Nanobody mutations at a helical face of the ParE toxin

The surface covered by this nanobody was a mostly helical face of ParE, the toxin of a type II parDE toxin-antitoxin system from Flavobacteriales. A hydrophobic strip ran across it to a neighbouring strand, with lysines along one border and acidic residues along another.

Target sequence: MAFRVRLSIDAHRELKKAKCFYEAMDKKMEFLIDFDEHIEFLEQNPHLFQIHYRNVRIVHFKIFPYSLHYNIIDGTVTVLNIIRQSQSF

Starting nanobody: QVQLVESGGGLVQAGGSLRLSCAASGSDINRYSFGWYRQAPGKQRELVAAIFAYDITLQGDFVKGRFTISRGNAKNTVYLQMNSLSVEDTAVYYCAARRRGSPSKEFGYWGQGTQVTVSS

Folding the sequences together gives this model.
């Protein structure tokens, strides 16, 4: 049974910022496909990753340097934030 | 599987507007992302606009804000609102779909296409 997934206001805002960033770099399609796949993951298997703290779980994008921070309450997955990982060289 | 049927194409004067519709039918329609593509004679098919989870959209660079993709909540229908049309927008417009979680990163389901002809 698939889980219901929703985005917080903060997650929506960060998603729009990331889309704009990758639009300028001609990577917008690839980024949004990566996002779609992780939403699908949260709908099907949100318990796979361990709780980090205060019922928050983290899943990392496959290609792009972002992670989804989410919780699971009463069968609903809430994406609390989308966070860009700091790049260190 | 999903079946896609476009409608709303036709002849329109330059500067005019047209709204295309794509009716999607099949199981698990909510797990699909959609796109509009176009192909003019002798040219490669190109992305016009796409709509992803949570109605997050993108558009091709040539669109320049003139076209808007949207999706009806109560209907399994995807729309393309086309404004400020020019002769260069004349093409066959195709609705396309991709099931999230599929191994291919490309849109794999296609409608028959609808002709849009813009006269000067």
């Amino acid at each position: 049974m698939a889980f219901r997934v929703r985005l917080s206001i903060d997650a929506h805002r960060e998603l729009k910022k990331a889309k704009c960033f990758y639009e300028a770099m001609d990577k917008k399609m690839e980024f949004l496909i990566d996002f779609d796949e992780h939403i699908e993951f949260l709908e099907q298997n949100p318990h796979l990753f361990q709780i980090h703290y205060r019922n928050v779980r983290i899943v990392h994008f496959k290609i792009f340097p972002y992670s989804l921070h989410y919780n699971i309450i009463d069968g609903t997955v809430t994406v609390l934030n989308i966070i860009r990982q700091s790049q260190s060289f | 599987q999903v079946q896609l049927v476009e409608s709303g194409g036709g002849l329109v004067q330059a500067g005019g507007s047209l709204r295309l519709s794509c009716a999607a039918s099949g199981s698990d329609i909510n797990r699909y992302s959609f796109g509009w593509y176009r192909q003019a004679p002798g040219k490669q098919r190109e992305l016009v606009a796409a709509i992803f989870a949570y109605d997050i959209t993108l558009q091709g660079d040539f669109v320049k804000g003139r076209f808007t993709i949207s999706r009806g909540n109560a209907k399994n229908t995807v729309y393309l609102q086309m404004n400020s049309l020019s002769v260069e927008d004349t093409a066959v417009y195709y609705c396309a779909a991709r099931r999230r979680g599929s191994p291919s990163k490309e849109f794999g389901y296609w409608g028959q296409g609808t002709q849009v002809t813009v006269s000067s």

All structures here came from models, and all effects on binding were predicted by scoring those models rather than measured. Residues are numbered sequentially along each chain, not by an antibody scheme.

At the start, the nanobody's CDR2 loop lay along the hydrophobic strip, which included target L7, L15, M29, L32, F35 and I39. CDR1 and CDR3 faced the acidic target residues D36, E37, E40 and E43. Each variant was made from, and compared with, the current lead, meaning the best design so far. All mutations were in the nanobody.

1. I56D, in CDR2, was inferior to the starting design by the score. The isoleucine had rested against target L15 and L32, whereas the aspartate variant could not be placed reliably on the target. A carboxylate is costly to remove from water, and two leucines probably offered nothing in return.

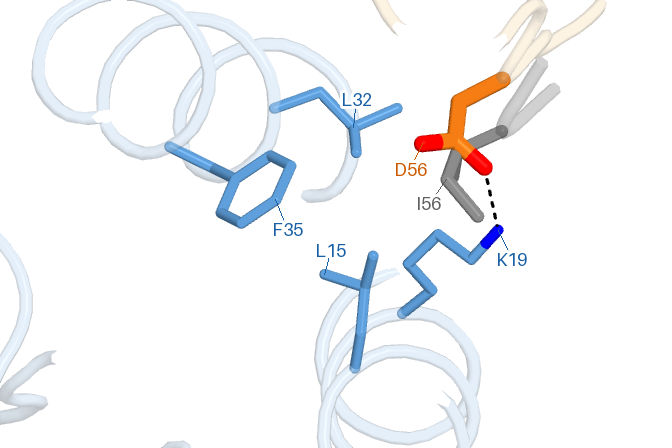
I56D near target L15, K19, L32 and F35, with the old side chain gray, the new one orange and target residues blue. Only one of the repeated predictions is pictured each time, with dashes for its possible hydrogen bonds; only those that persist from model to model count as bonds in the text.

2. L58W, also in CDR2, scored about level with the start and was not kept. Tryptophan retained the leucine's contacts with target K28 and M29 but lost L32. Nearby, the backbone hydrogen bond of binder T57 switched from target K19 to K28, and that of binder Q59 disappeared. The larger ring seemed to rearrange contacts without net benefit.

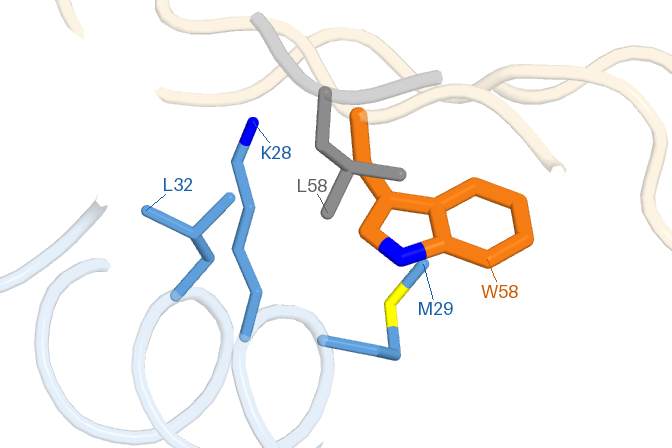
L58W beside target K28, M29 and L32.

3. S33D/Y54E/I56L/R100G changed all three CDRs and was far inferior by the score. No dependable bound structure emerged. Binder S33 had hydrogen-bonded to target D36, Y54 had covered a hydrophobic patch, and R100 had paired with target E43. Charge repulsion, a buried glutamate and a lost salt bridge were all plausible costs, but their shares could not be separated.

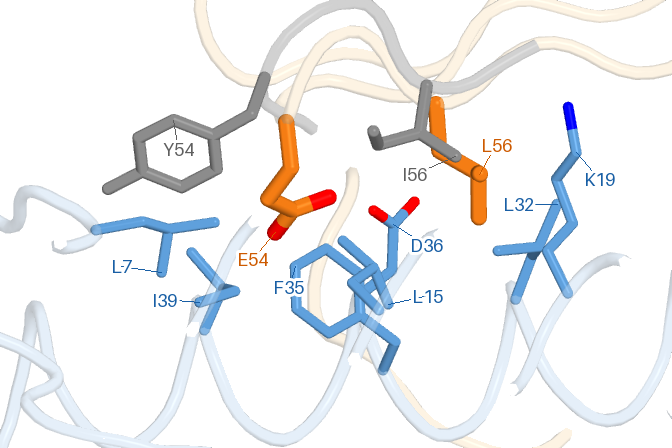
Y54E and I56L laid onto the earlier design's pose, near target L7, L15, L32, F35 and I39.

4. With I56F in CDR2, the design was superior by the score and became the current lead. Phenylalanine kept the contacts with target L15 and L32 and also reached H12, K16 and F35. This suggested that isoleucine had left room in a largely hydrophobic recess, which a broad aromatic ring filled more completely.

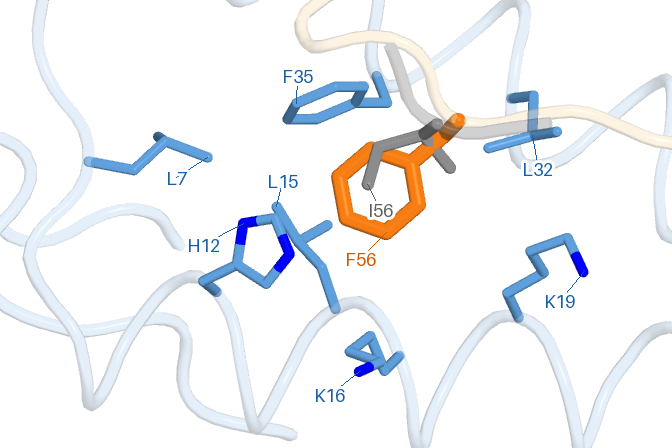
I56F among target H12, L15, K16, L32 and F35.

5. Y54L, in the same loop, was superior by the score and was carried forward. Leucine gave up the tyrosine's packing against target V5 and the hydrogen bond to its backbone, but still met target L7, F35 and I39. Binder F56 exchanged target K16 and L32 for L7, and binder A53 settled against target D36. The smaller side chain may have let the loop seat more comfortably.

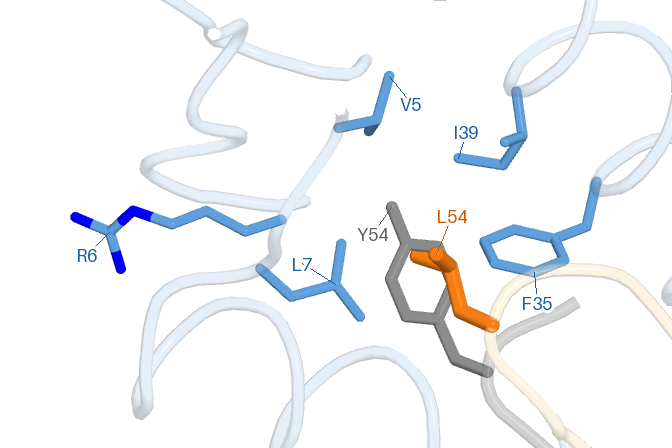
Y54L with target V5, L7, F35 and I39.

6. F56Y left the score essentially unchanged, so phenylalanine stayed in CDR2. Tyrosine touched the same target residues, L7, H12, L15 and F35, and added a hydrogen bond to H12. That bond may only have repaid the cost of taking the hydroxyl out of water.

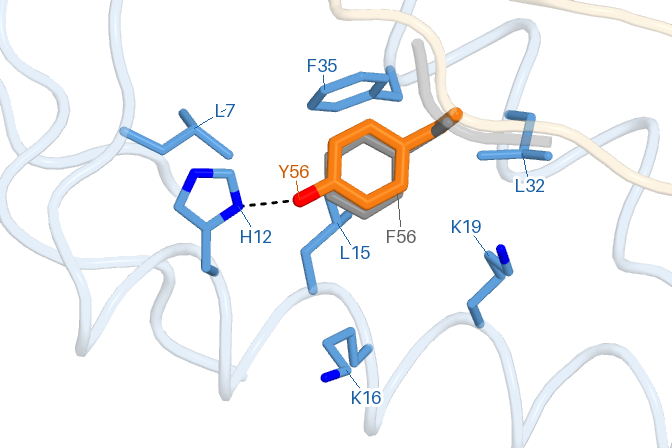
F56Y surrounded by target L7, H12, L15 and F35.

7. R100I, in CDR3, proved superior by the score and entered the current lead. Isoleucine still lay against target D36 and E40, but the salt bridge to E43 was gone. Elsewhere, binder F56 gained target K16, K19 and L32, while some other packing was lost. The local contacts did not explain the gain, which may have come from a shift in how the nanobody sat.

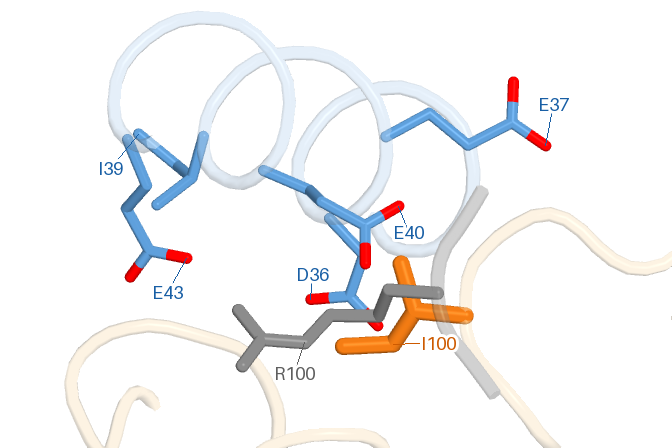
R100I facing target D36, E40 and E43.

8. S33N/L58I/I100R/K105N, spread over the three CDRs, was superior by the score, and all four mutations were carried forward. Binder N33 preserved the hydrogen bond to target D36, and I58 preserved the packing on target K28, M29 and L32. The restored R100 formed salt bridges with target D36 and E43, while position 105 traded a salt bridge with target E30 for contact with target I33. Arginine may have suited this new context, but no single mutation could be credited.

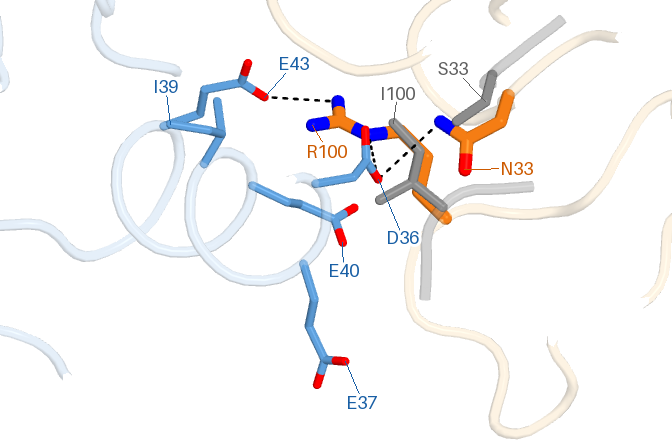
I100R and S33N opposite target D36, E37, E40 and E43.

9. By the score, the CDR3 mutation R100F was far inferior to the current lead. The ring lay across target D36, E37 and E40 but could not replace the arginine's salt bridges. Binder R98 and G101 gained polar contacts with target E37, yet these apparently did not offset covering acidic groups with an uncharged ring.

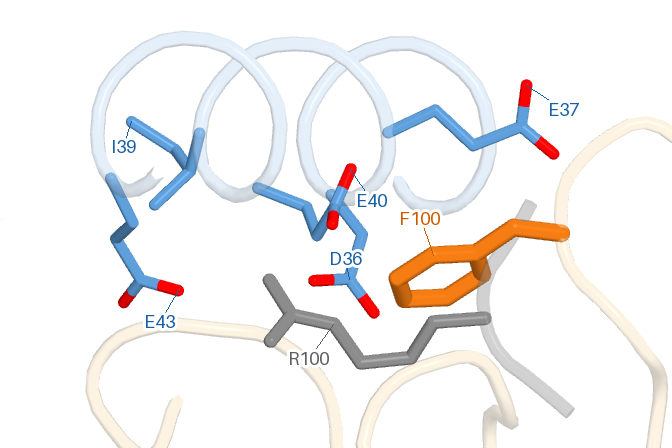
R100F against target D36, E37, E40 and E43.

10. R100S, at the same position, was inferior by the score. Serine hydrogen-bonded to target D36 but lost the packing on D36 and E40 along with the salt bridges. Since uncharged isoleucine had done well in an earlier background, the missing packing may have mattered as well as the missing charge.

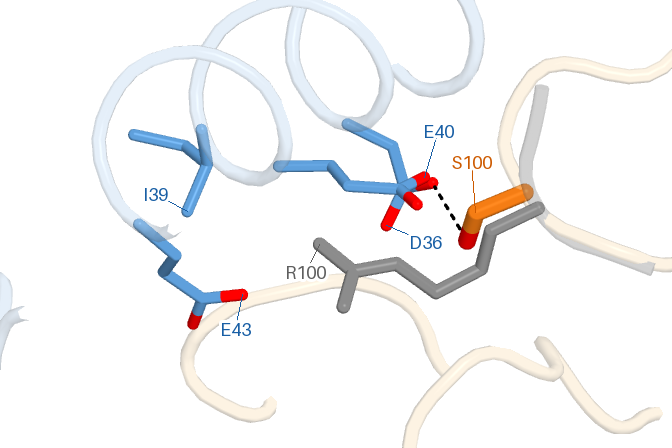
R100S near target D36, I39, E40 and E43.

11. R100N came out far inferior by the score. Asparagine hydrogen-bonded to target D36 and E40 and touched E37, but these contacts seemed a poor substitute for the arginine's reach and packing. As with phenylalanine, binder R98 and G101 engaged target E37, hinting at a similar shift of CDR3. The contacts did not establish why asparagine cost more than serine.

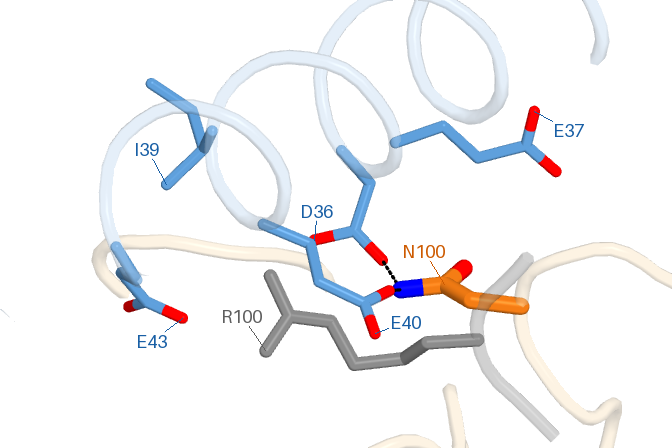
R100N alongside target D36, E37, E40 and E43.

12. A53Q, in CDR2, gave a design far inferior by the score. Alanine had nestled against target D36 and I39 while its backbone hydrogen-bonded to D36. Glutamine only grazed D36, and binder F56 lost target L7. The longer side chain probably did not fit where the loop ran close to the helix.

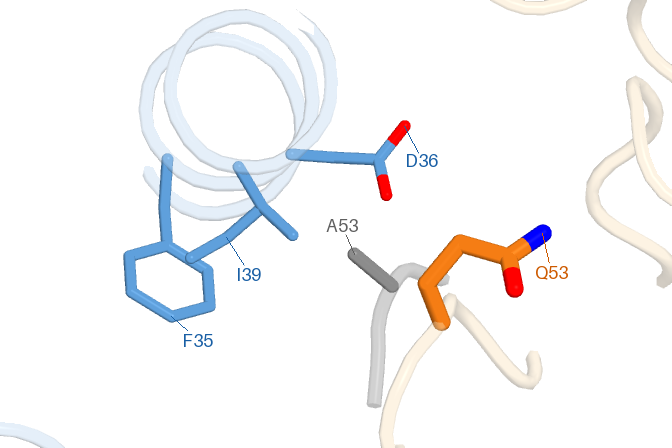
A53Q next to target F35, D36 and I39.

13. The CDR2 variant I58E was inferior by the score. Glutamate touched target K28, M29 and L32 just as isoleucine had, so the difference probably lay in chemistry. It brought a charge beside methionine and leucine without forming a salt bridge to the lysine.

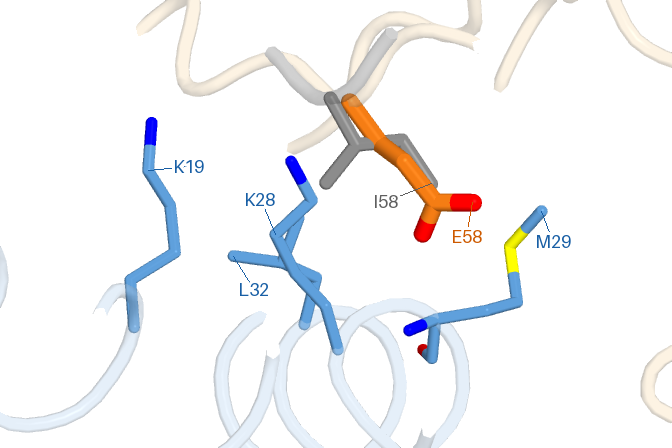
I58E with target K19, K28, M29 and L32.

14. R31H/F52L/A53V/R100K, involving all three CDRs, was far inferior by the score. Its position on the target was too uncertain to assign contacts. Previously, binder R31 had only brushed target E40, F52 had spanned target M29, L32, I33 and D36, and A53 and R100 had both engaged target D36. Losing the ring or crowding position 53 could have hurt, but neither effect was isolated.

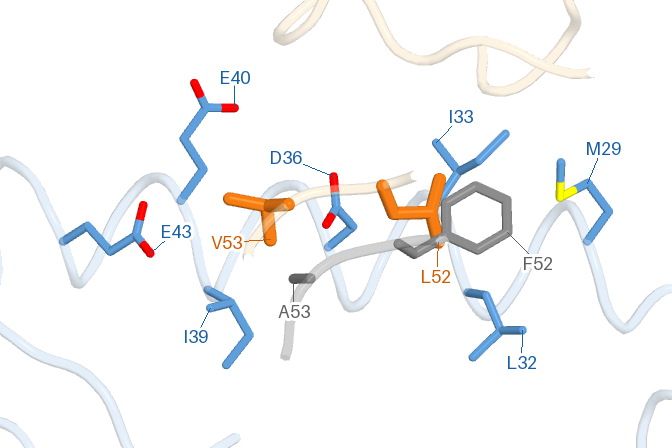
A53V and F52L near target M29, L32, I33, D36 and I39.

15. F52Y, in CDR2, was comparable to the current lead by the score and was not adopted. The ring stayed on target L32, I33 and D36, although it and binder F107 both lost target M29. Binder A53 gained target F35. The site appeared to accept either aromatic residue.

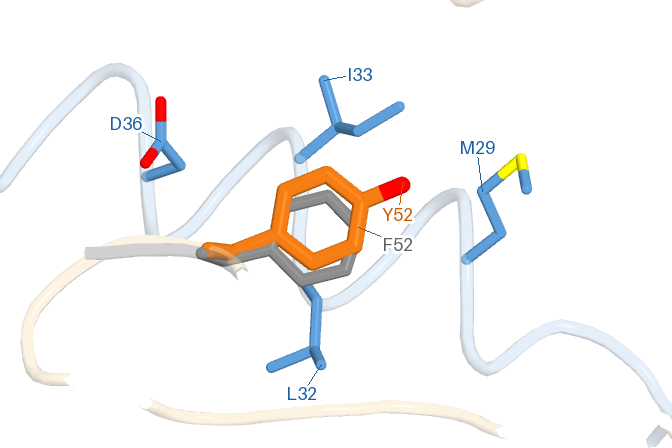
F52Y beside target M29, L32, I33 and D36.

16. The score hardly moved with N105D in CDR3, and asparagine was retained. Both side chains leaned on target I33. Their similar shapes, and perhaps access to water at this position, could explain why the charge was tolerated.

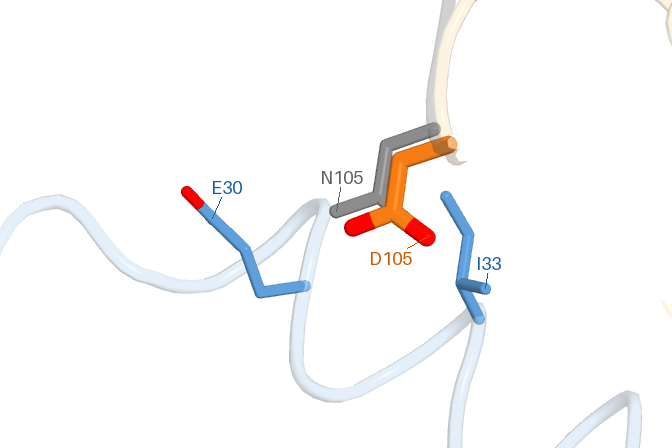
N105D near target E30 and I33.

17. T57E, in CDR2, was about equal by the score and left the current lead in place. The hydrogen bond to target K19 came from the binder's backbone and survived the mutation, which probably made the side chain's identity less important.

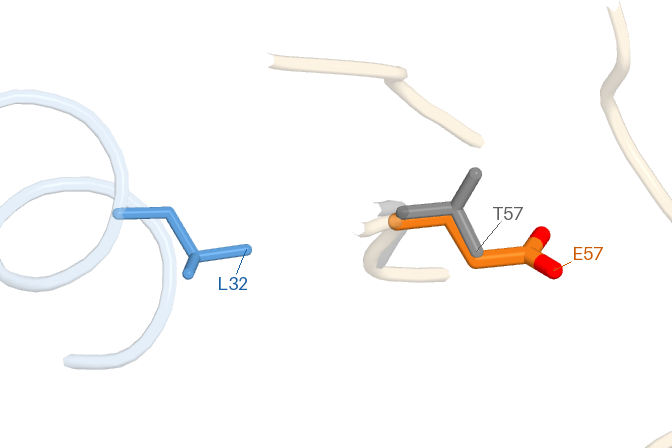
T57E shown with target L32.

18. N33P/A53H/L54E/R98W altered all three CDRs and was far inferior by the score. Binder P33 lost the hydrogen bond to target D36, and E54 left target I39 to lie against R6 and L7. Binder H53 kept its backbone bond to target D36 and added a side-chain bond, while W98 hydrogen-bonded to target E37. Binder T57 and I58 lost their holds on target K19 and M29, respectively. The new polar contacts may have been outweighed by a disturbed CDR2, though no mutation could be singled out.

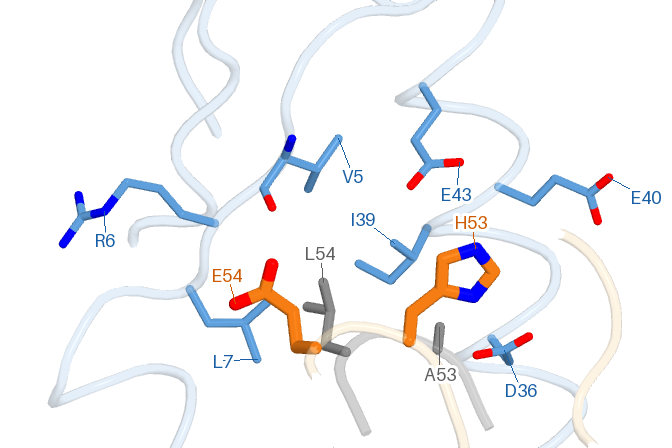
A53H and L54E among target R6, L7, D36, I39 and E40.

The best design overall was variant 8, which differed from the start by S33N/Y54L/I56F/L58I/K105N. It was far superior to the start by the score, and its interface was predicted with confidence.

Final sequence: QVQLVESGGGLVQAGGSLRLSCAASGSDINRYNFGWYRQAPGKQRELVAAIFALDFTIQGDFVKGRFTISRGNAKNTVYLQMNSLSVEDTAVYYCAARRRGSPSNEFGYWGQGTQVTVSS

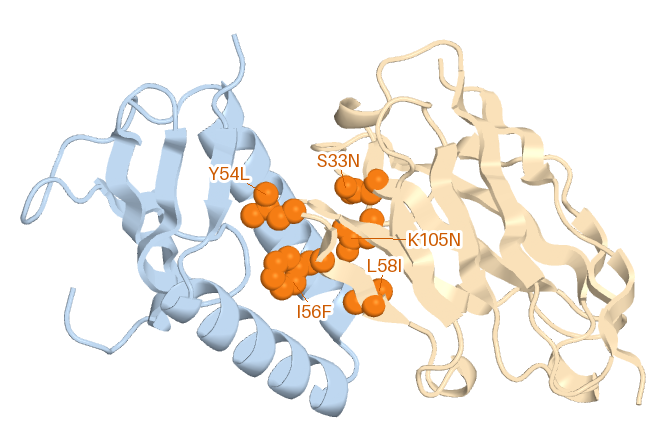
The whole final complex, with the target pale blue, the binder pale orange and side chains that differ from the start as orange spheres.

Taken together, the predictions favored a closely fitted, hydrophobic CDR2. That meant an aromatic residue at binder position 52 over target L32 and I33, and phenylalanine or tyrosine at 56 between target H12, L15 and F35. Leucine was preferred to tyrosine at 54, against target L7 and I39, and a hydrophobic residue suited 58, beside target M29 and L32. Binder positions 57 and 105 tolerated the acidic replacements tried.

On the acidic border, the favored design surrounded target D36 with a hydrogen-bonding side chain at binder position 33, the backbone of a small alanine at 53, and arginine at 100, which also reached target E43. Position 100 appeared to depend on context: isoleucine surpassed arginine in an earlier background, whereas phenylalanine, serine and asparagine all fell below it in the final one. The predictions also argued against glutamine at 53, probably because of its bulk, and against acidic residues at 56 or 58. Extra hydrogen bonds were no guarantee of stronger predicted binding, especially when they displaced existing packing.